The target is a CcdB family protein from Enterobacterales.

Target sequence: MQYVVYRTKGKNPDFPLMVDITSDIIGRINRRLVIPLMPSERLNGSPIPKRLTPVLLLNGAEYVLMTHEAATVPHTALGEEFCNASYCKGVIKSAFNFLTDGID

Starting nanobody (VHH), numbered sequentially along the chain: EVQLVESGGGLVQPGGSLTLSCAASGSIDSIALMAWYRQAPGKKRELVAGIITPEYIAYMDSVKGRFTISRDNAKNSVYLQMNSLRAEDTAVYYCTAVVDIPGTDFLRRYWGQGTLVTVSS

Computed backbone of the complex, before any changes:
Amino acid sequence: MQYVVYRTKGKNPDFPLMVDITSDIIGRINRRLVIPLMPSERLNGSPIPKRLTPVLLLNGAEYVLMTHEAATVPHTALGEEFCNASYCKGVIKSAFNFLTDGID
Amino acid sequence: EVQLVESGGGLVQPGGSLTLSCAASGSIDSIALMAWYRQAPGKKRELVAGIITPEYIAYMDSVKGRFTISRDNAKNSVYLQMNSLRAEDTAVYYCTAVVDIPGTDFLRRYWGQGTLVTVSS
């Protein structure tokens, strides 16, 4: 489901969460386009690019949207729903458009 | 460069209220996020509340309905109204801000020194 955040399946995943950005018009397909989410504290205060890697508040915690790590995954790699992030879809869209289209 | 100064901590009885304040100063273009974390002795530091805009706020589950975060952009300040305080709310509370520094395409995180809140029966 577009803009839903899922837990990453598997043992010790590189990123604990990912947001599905696959358009709902496309419907159910075997692979989903996702952007990983990293807990802000794992970045240890390092500077982050403001347009590419925005900070999100999700389900009582801070995450960085790791837009440059966008990938397709099998739908079976998506675990439990963590939250619905549709309320910040504008920030997510802007970051992905910056990744794909570059600077204005 | 950027400094965060907290105030408003102290000793309070269970069921009481406190307001924490934090002001950011220095070379700041804008502030992308302000938040309060807390750390009790022997426990991990945890997010209490965060605010990006008045429409984009997060709270930890145990404080929902009791704590209210708000922000004054003109003063680069964040506030935490804490009501119905409990013994488990005893911690050092840290203000933090993710700041847009003039002349860069980068955000940086800054932390305050912390303010102690003690809820004692």

Every structure and every effect on binding described here is a computational prediction, not a measurement.

## Design 1

With L33F, is binding to the target tightened or loosened? Loosened, according to the prediction. In the starting nanobody, the first parent sequence, Leu33 of CDR1 rests against the target's Leu57 and Glu62. With phenylalanine there, no reliable binding arrangement emerges. The rigid, larger ring may fit this spot poorly, and leucine stays.

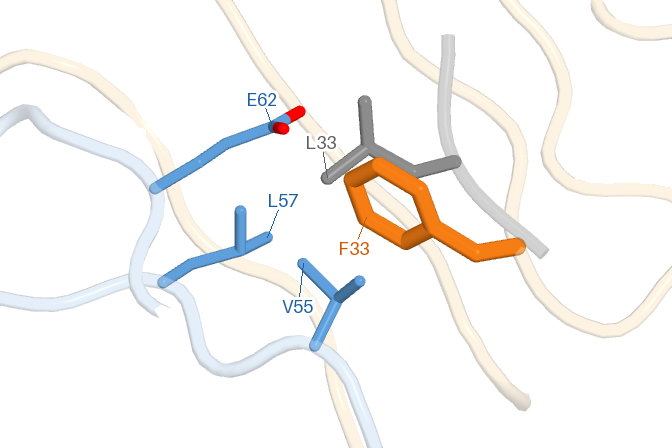
L33F near target Val55, Leu57 and Glu62, with the old side chain in gray, the new one in orange and target residues in blue. Dashes in these pictures mark polar contacts in a single prediction; some don't hold up in repeat predictions, and the text doesn't count them.

## Design 2

Does Y56F+F106I weaken binding? Yes, it is predicted to. Tyr56 in CDR2 hydrogen-bonds to the backbone of target Leu57 and lies against Leu57, Tyr87 and Cys88, while Phe106 in CDR3 covers target Pro47, Ile48 and Pro49. The mutant cannot be placed with confidence. Losing the tyrosine hydroxyl is a plausible cost, but its effect cannot be separated from that of the branched isoleucine.

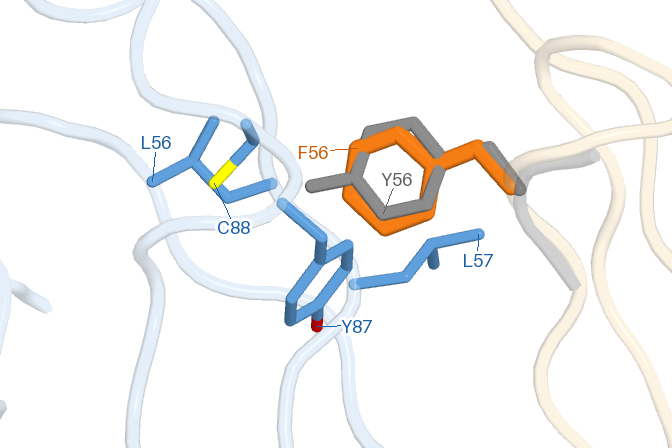
Y56F with target Leu56, Leu57, Tyr87 and Cys88.

## Design 3

Does L33K+R109H weaken the interaction between binder and target? Yes, the modelled interaction weakens, and its geometry becomes uncertain. Lysine puts a charge where Leu33 met the target's nonpolar Leu57. In CDR3, a shorter, mostly neutral histidine replaces Arg109, which formed a salt bridge with target Glu62. Either mutation could be responsible.

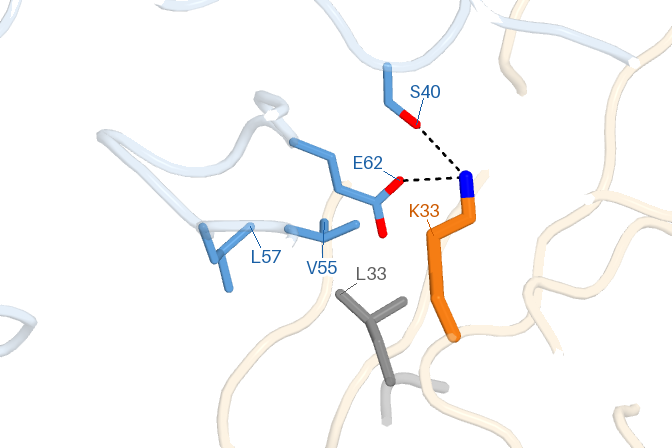
L33K with target Ser40, Val55, Leu57 and Glu62.

## Design 4

With Y59Q+T104N, is binding tightened or loosened? Loosened, as computed. Tyr59 in CDR2 only grazes target Gly60, and Thr104 in CDR3 hardly reaches target Lys50. The mutant has no dependable bound structure, and such faint original contacts do not explain the loss.

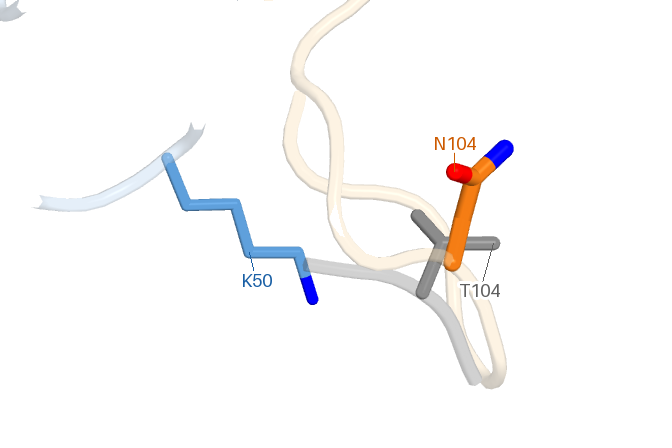
T104N beside target Lys50.

## Design 5

Does R109G weaken binding? Yes, in the prediction it does. Glycine removes the side chain that paired the binder's Arg109 with target Glu62, and the complex is no longer confidently modelled. This lone mutation suggests that the salt bridge matters, although glycine could also make CDR3 too flexible.

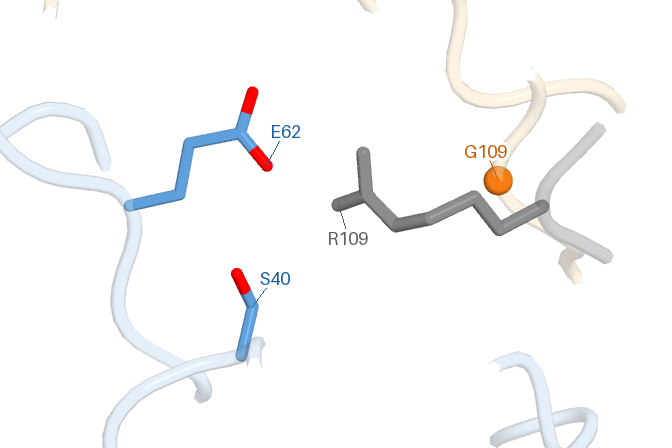
R109G with target Ser40 and Glu62.

## Design 6

Does R109K weaken the interaction? Yes, it is expected to. Lysine keeps the positive charge that Arg109 offered target Glu62, yet the binder's placement is again uncertain. Charge alone therefore seems insufficient: arginine's longer reach and flat guanidinium group, well suited to pairing with a carboxylate, may be needed too.

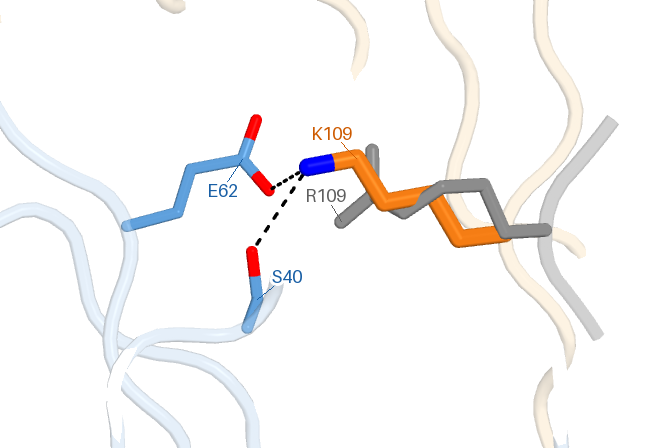
R109K with target Ser40 and Glu62.

## Design 7

With F106M, is binding tightened or loosened? Tightened, the prediction says. Met106 in CDR3 lies against target Pro47, Ile48 and Pro49, just as phenylalanine did, while the binder's Asp105 stops packing against target Lys50. No new contact explains the gain, though a flexible nonpolar chain may follow this proline-rich loop more closely than a flat ring. This design becomes the parent sequence.

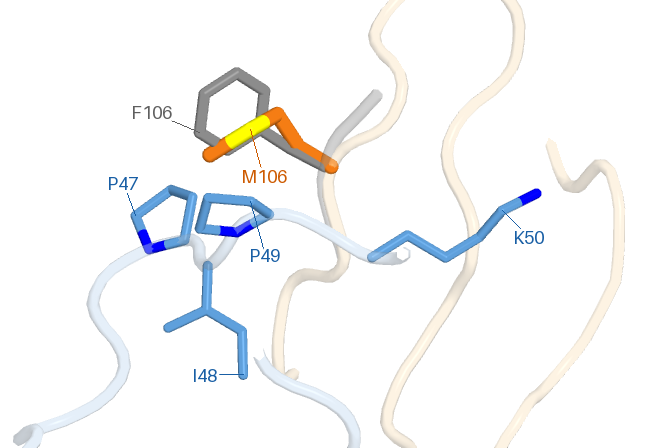
F106M with target Pro47, Ile48, Pro49 and Lys50.

## Design 8

Does I51Y+R109N weaken binding? Yes, predicted binding falls far below that of the parent sequence. Ile51 in CDR2 only brushed target Leu57, whereas Arg109 held the salt bridge to target Glu62, which neutral asparagine cannot form. No trustworthy arrangement results. The earlier single mutations cast suspicion on losing arginine, but the bulky tyrosine may contribute.

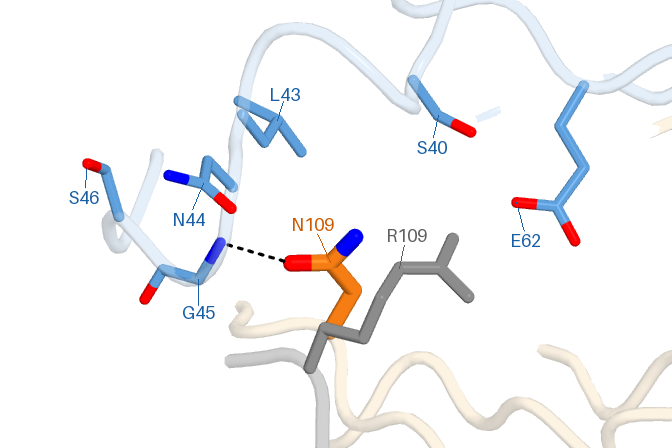
R109N with target Ser40, Leu43, Asn44, Gly45, Ser46 and Glu62.

## Design 9

Does M106W weaken the interaction between binder and target? Yes, the computed interaction is weaker. Tryptophan meets the same target residues as methionine: Pro47, Ile48 and Pro49. Since both phenylalanine and tryptophan trail methionine, adaptable shape probably counts for more here than aromatic surface. Met106 stays.

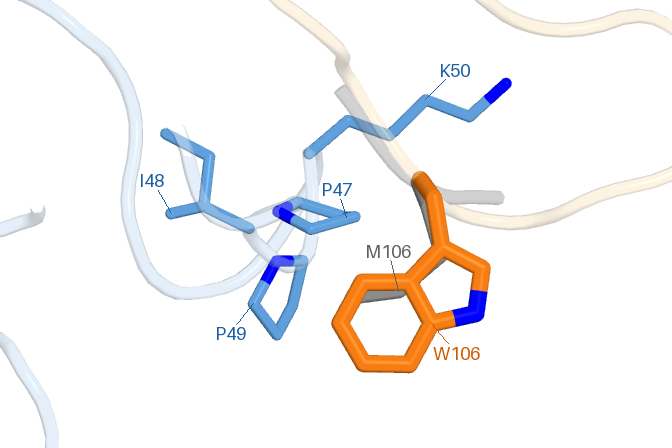
M106W with target Pro47, Ile48, Pro49 and Lys50.

## Design 10

With V98I+R109E, is binding tightened or loosened? Greatly loosened, by the prediction. Val98 in CDR3 made only glancing contact with target Val55, while Arg109 paired with target Glu62. The mutant's position on the target is unresolved. Reversing the charge at 109 would turn attraction into repulsion, a likely cause, although V98I is never tested alone.

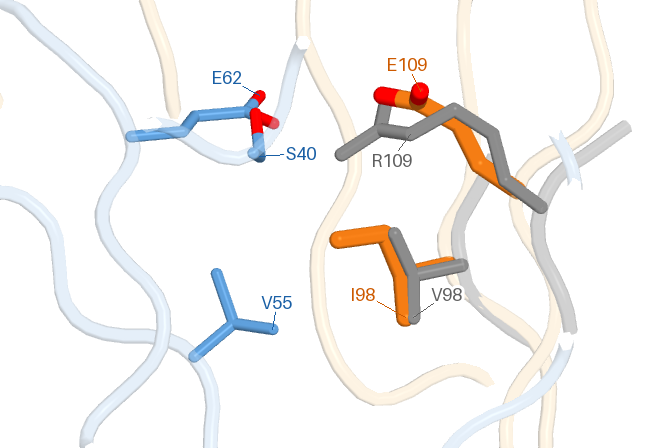
V98I+R109E with target Ser40, Val55 and Glu62.

## Design 11

Does I52M weaken binding? Yes, as modelled. Both isoleucine and methionine at this CDR2 position lean on target Leu57, so the contacts leave the difference unexplained. The stiffer, branched isoleucine may give up less freedom on binding, and it is retained.

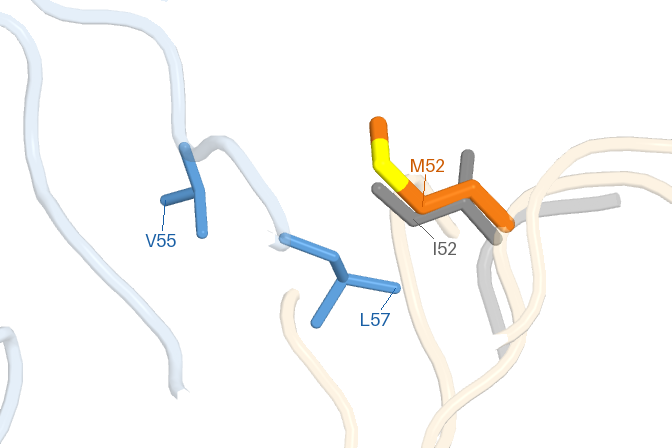
I52M with target Val55 and Leu57.

## Design 12

Does A58E weaken the interaction? No, the interaction is predicted to tighten. Ala58 in CDR2 sits against target Leu57 and Gly60. Glutamate preserves those contacts, extends to target Asn59, and hydrogen-bonds to the backbone of Asn59 and Gly60. A carboxylate can accept hydrogen bonds from a loop's exposed amide groups, as alanine's methyl cannot, which probably explains the gain. A58E joins F106M in the parent sequence.

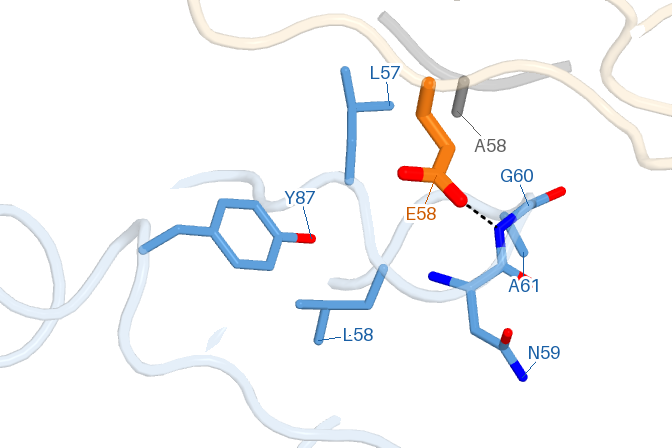
A58E with target Leu57, Leu58, Asn59, Gly60, Ala61 and Tyr87.

## Design 13

With T104S+R108Y, is binding tightened or loosened? Tightened, as computed. In CDR3, Thr104 had no consistent target contact, but Ser104 hydrogen-bonds through its own backbone to target Lys50. Arg108 merely skimmed target Gly45 and Pro47, whereas Tyr108 settles against Pro47. Meanwhile, the binder's Asp105 loses its salt bridge to target Arg51.

Aromatic rings often pair well with proline, and the smaller serine may let the loop adjust, but neither mutation can be credited alone. Both enter the parent sequence.

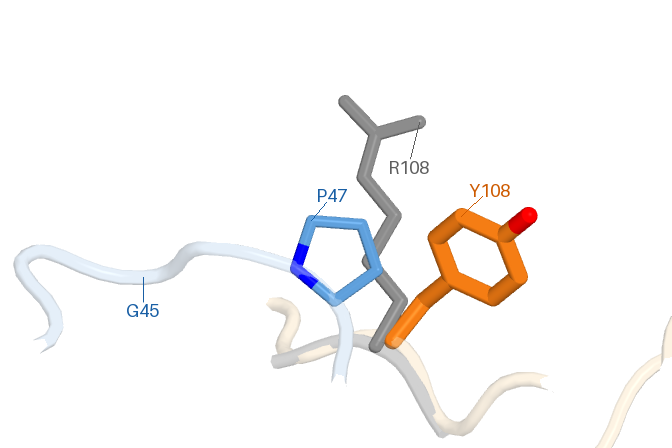
R108Y with target Gly45 and Pro47.

## Design 14

Does S104D+Y108F weaken binding? Yes, and the predicted loss is large. Phe108 still rests on target Pro47, but Asp104 loses the backbone hydrogen bond to target Lys50 and scarcely meets that residue despite their opposite charges. This points toward position 104, perhaps because another acid near the binder's Asp100 and Asp105 disturbs the loop. A role for the missing tyrosine hydroxyl cannot be excluded.

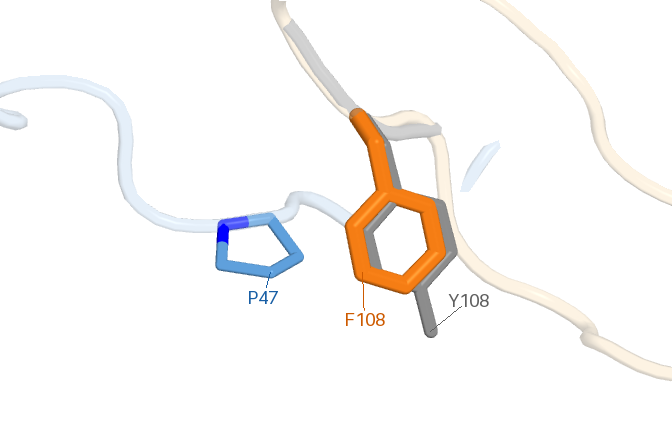
Y108F beside target Pro47.

## Design 15

Does L107Y weaken the interaction between binder and target? Yes, the prediction is a weaker interaction. Like leucine, tyrosine at this CDR3 position makes a backbone-to-backbone hydrogen bond with target Ile48 and nestles against Ile48 and Lys50. The unchanged contacts offer no explanation, though the larger ring may fit less comfortably.

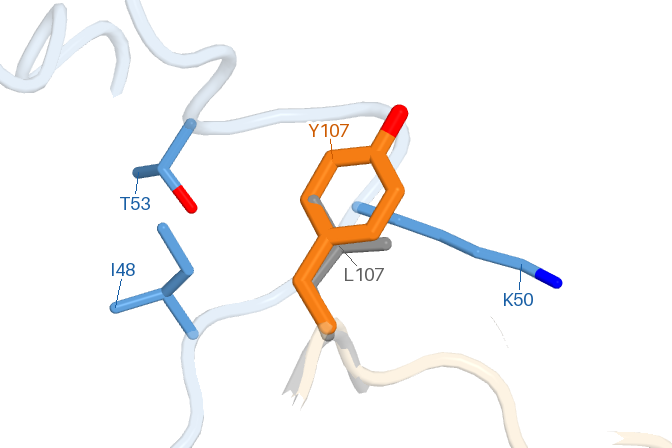
L107Y with target Ile48, Lys50 and Thr53.

## Design 16

With D100K, is binding tightened or loosened? Sharply loosened, as modelled. Asp100 in CDR3 lies against target Lys50 and forms a salt bridge with it. With lysine in its place, no convincing complex emerges. The likely reason is that an attractive pair gives way to neighboring positive charges.

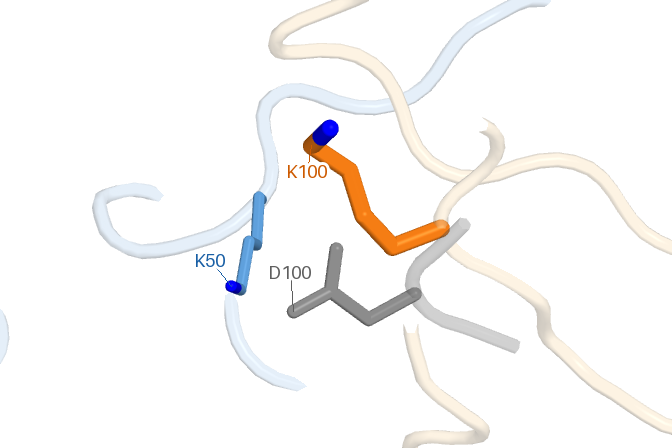
D100K beside target Lys50.

## Design 17

Does T96K weaken binding? Yes, it is expected to. Thr96, at the base of CDR3, makes only marginal contact with target Glu62. Lys96 forms a salt bridge with Glu62 and a hydrogen bond to target Ser40, but its neighbors change too. The binder's Tyr37 stops packing against Glu62, and Arg109 gives up its own salt bridge, instead hydrogen-bonding to target Ser40 and leaning on target Leu43. Lysine seems to displace a better arrangement, so Thr96 stays.

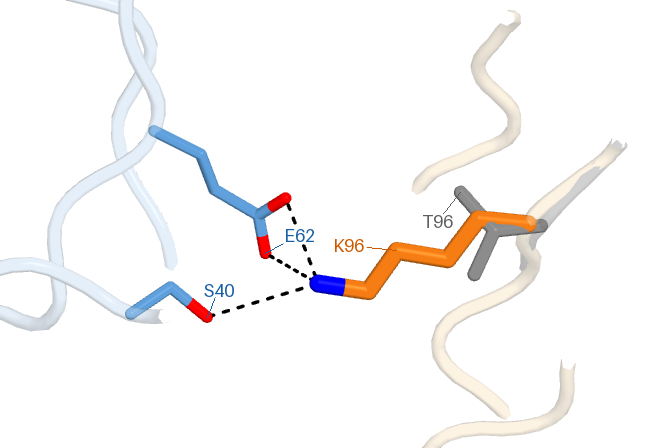
T96K with target Ser40 and Glu62.

## The resulting nanobody

The best overall is Design 13, carrying A58E+T104S+F106M+R108Y. It is predicted to bind far better than the starting nanobody, with moderate confidence in the modelled interface.

Final sequence: EVQLVESGGGLVQPGGSLTLSCAASGSIDSIALMAWYRQAPGKKRELVAGIITPEYIEYMDSVKGRFTISRDNAKNSVYLQMNSLRAEDTAVYYCTAVVDIPGSDMLYRYWGQGTLVTVSS

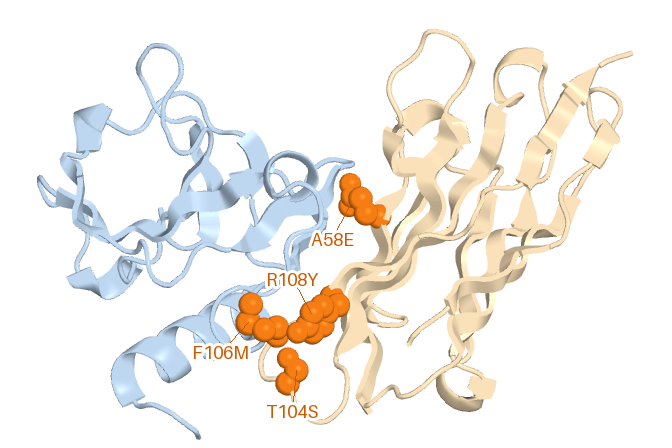
The whole final complex, with the target in pale blue, the binder in pale orange and the side chains of A58E+T104S+F106M+R108Y as orange spheres.

## What this target wants

Along the target loop from Pro47 to Lys50, the predictions favor a CDR3 that combines nonpolar packing with backbone hydrogen bonds. On the binder, that means flexible methionine at 106, leucine at 107, and Ser104 together with Tyr108. Acidic Asp100 complements target Lys50, while the backbones of Asp105 and Leu107 pair with the target's backbone.

Around target Leu57, they favor the binder's aliphatic Leu33 and Ile52, alongside Tyr56 and a glutamate at 58 that hydrogen-bond to the target's backbone. At target Glu62, they favor arginine at binder position 109, accompanied by framework Tyr37, which is never varied.

The predictions argue against replacing Arg109, even with lysine, introducing a competing lysine at 96, or reversing the charge at 100. They also disfavor aromatic rings at binder positions 33, 106 and 107, methionine at 52, and the combination S104D+Y108F. New contacts appear most useful when they leave the existing salt bridges to target Lys50 and Glu62 in place.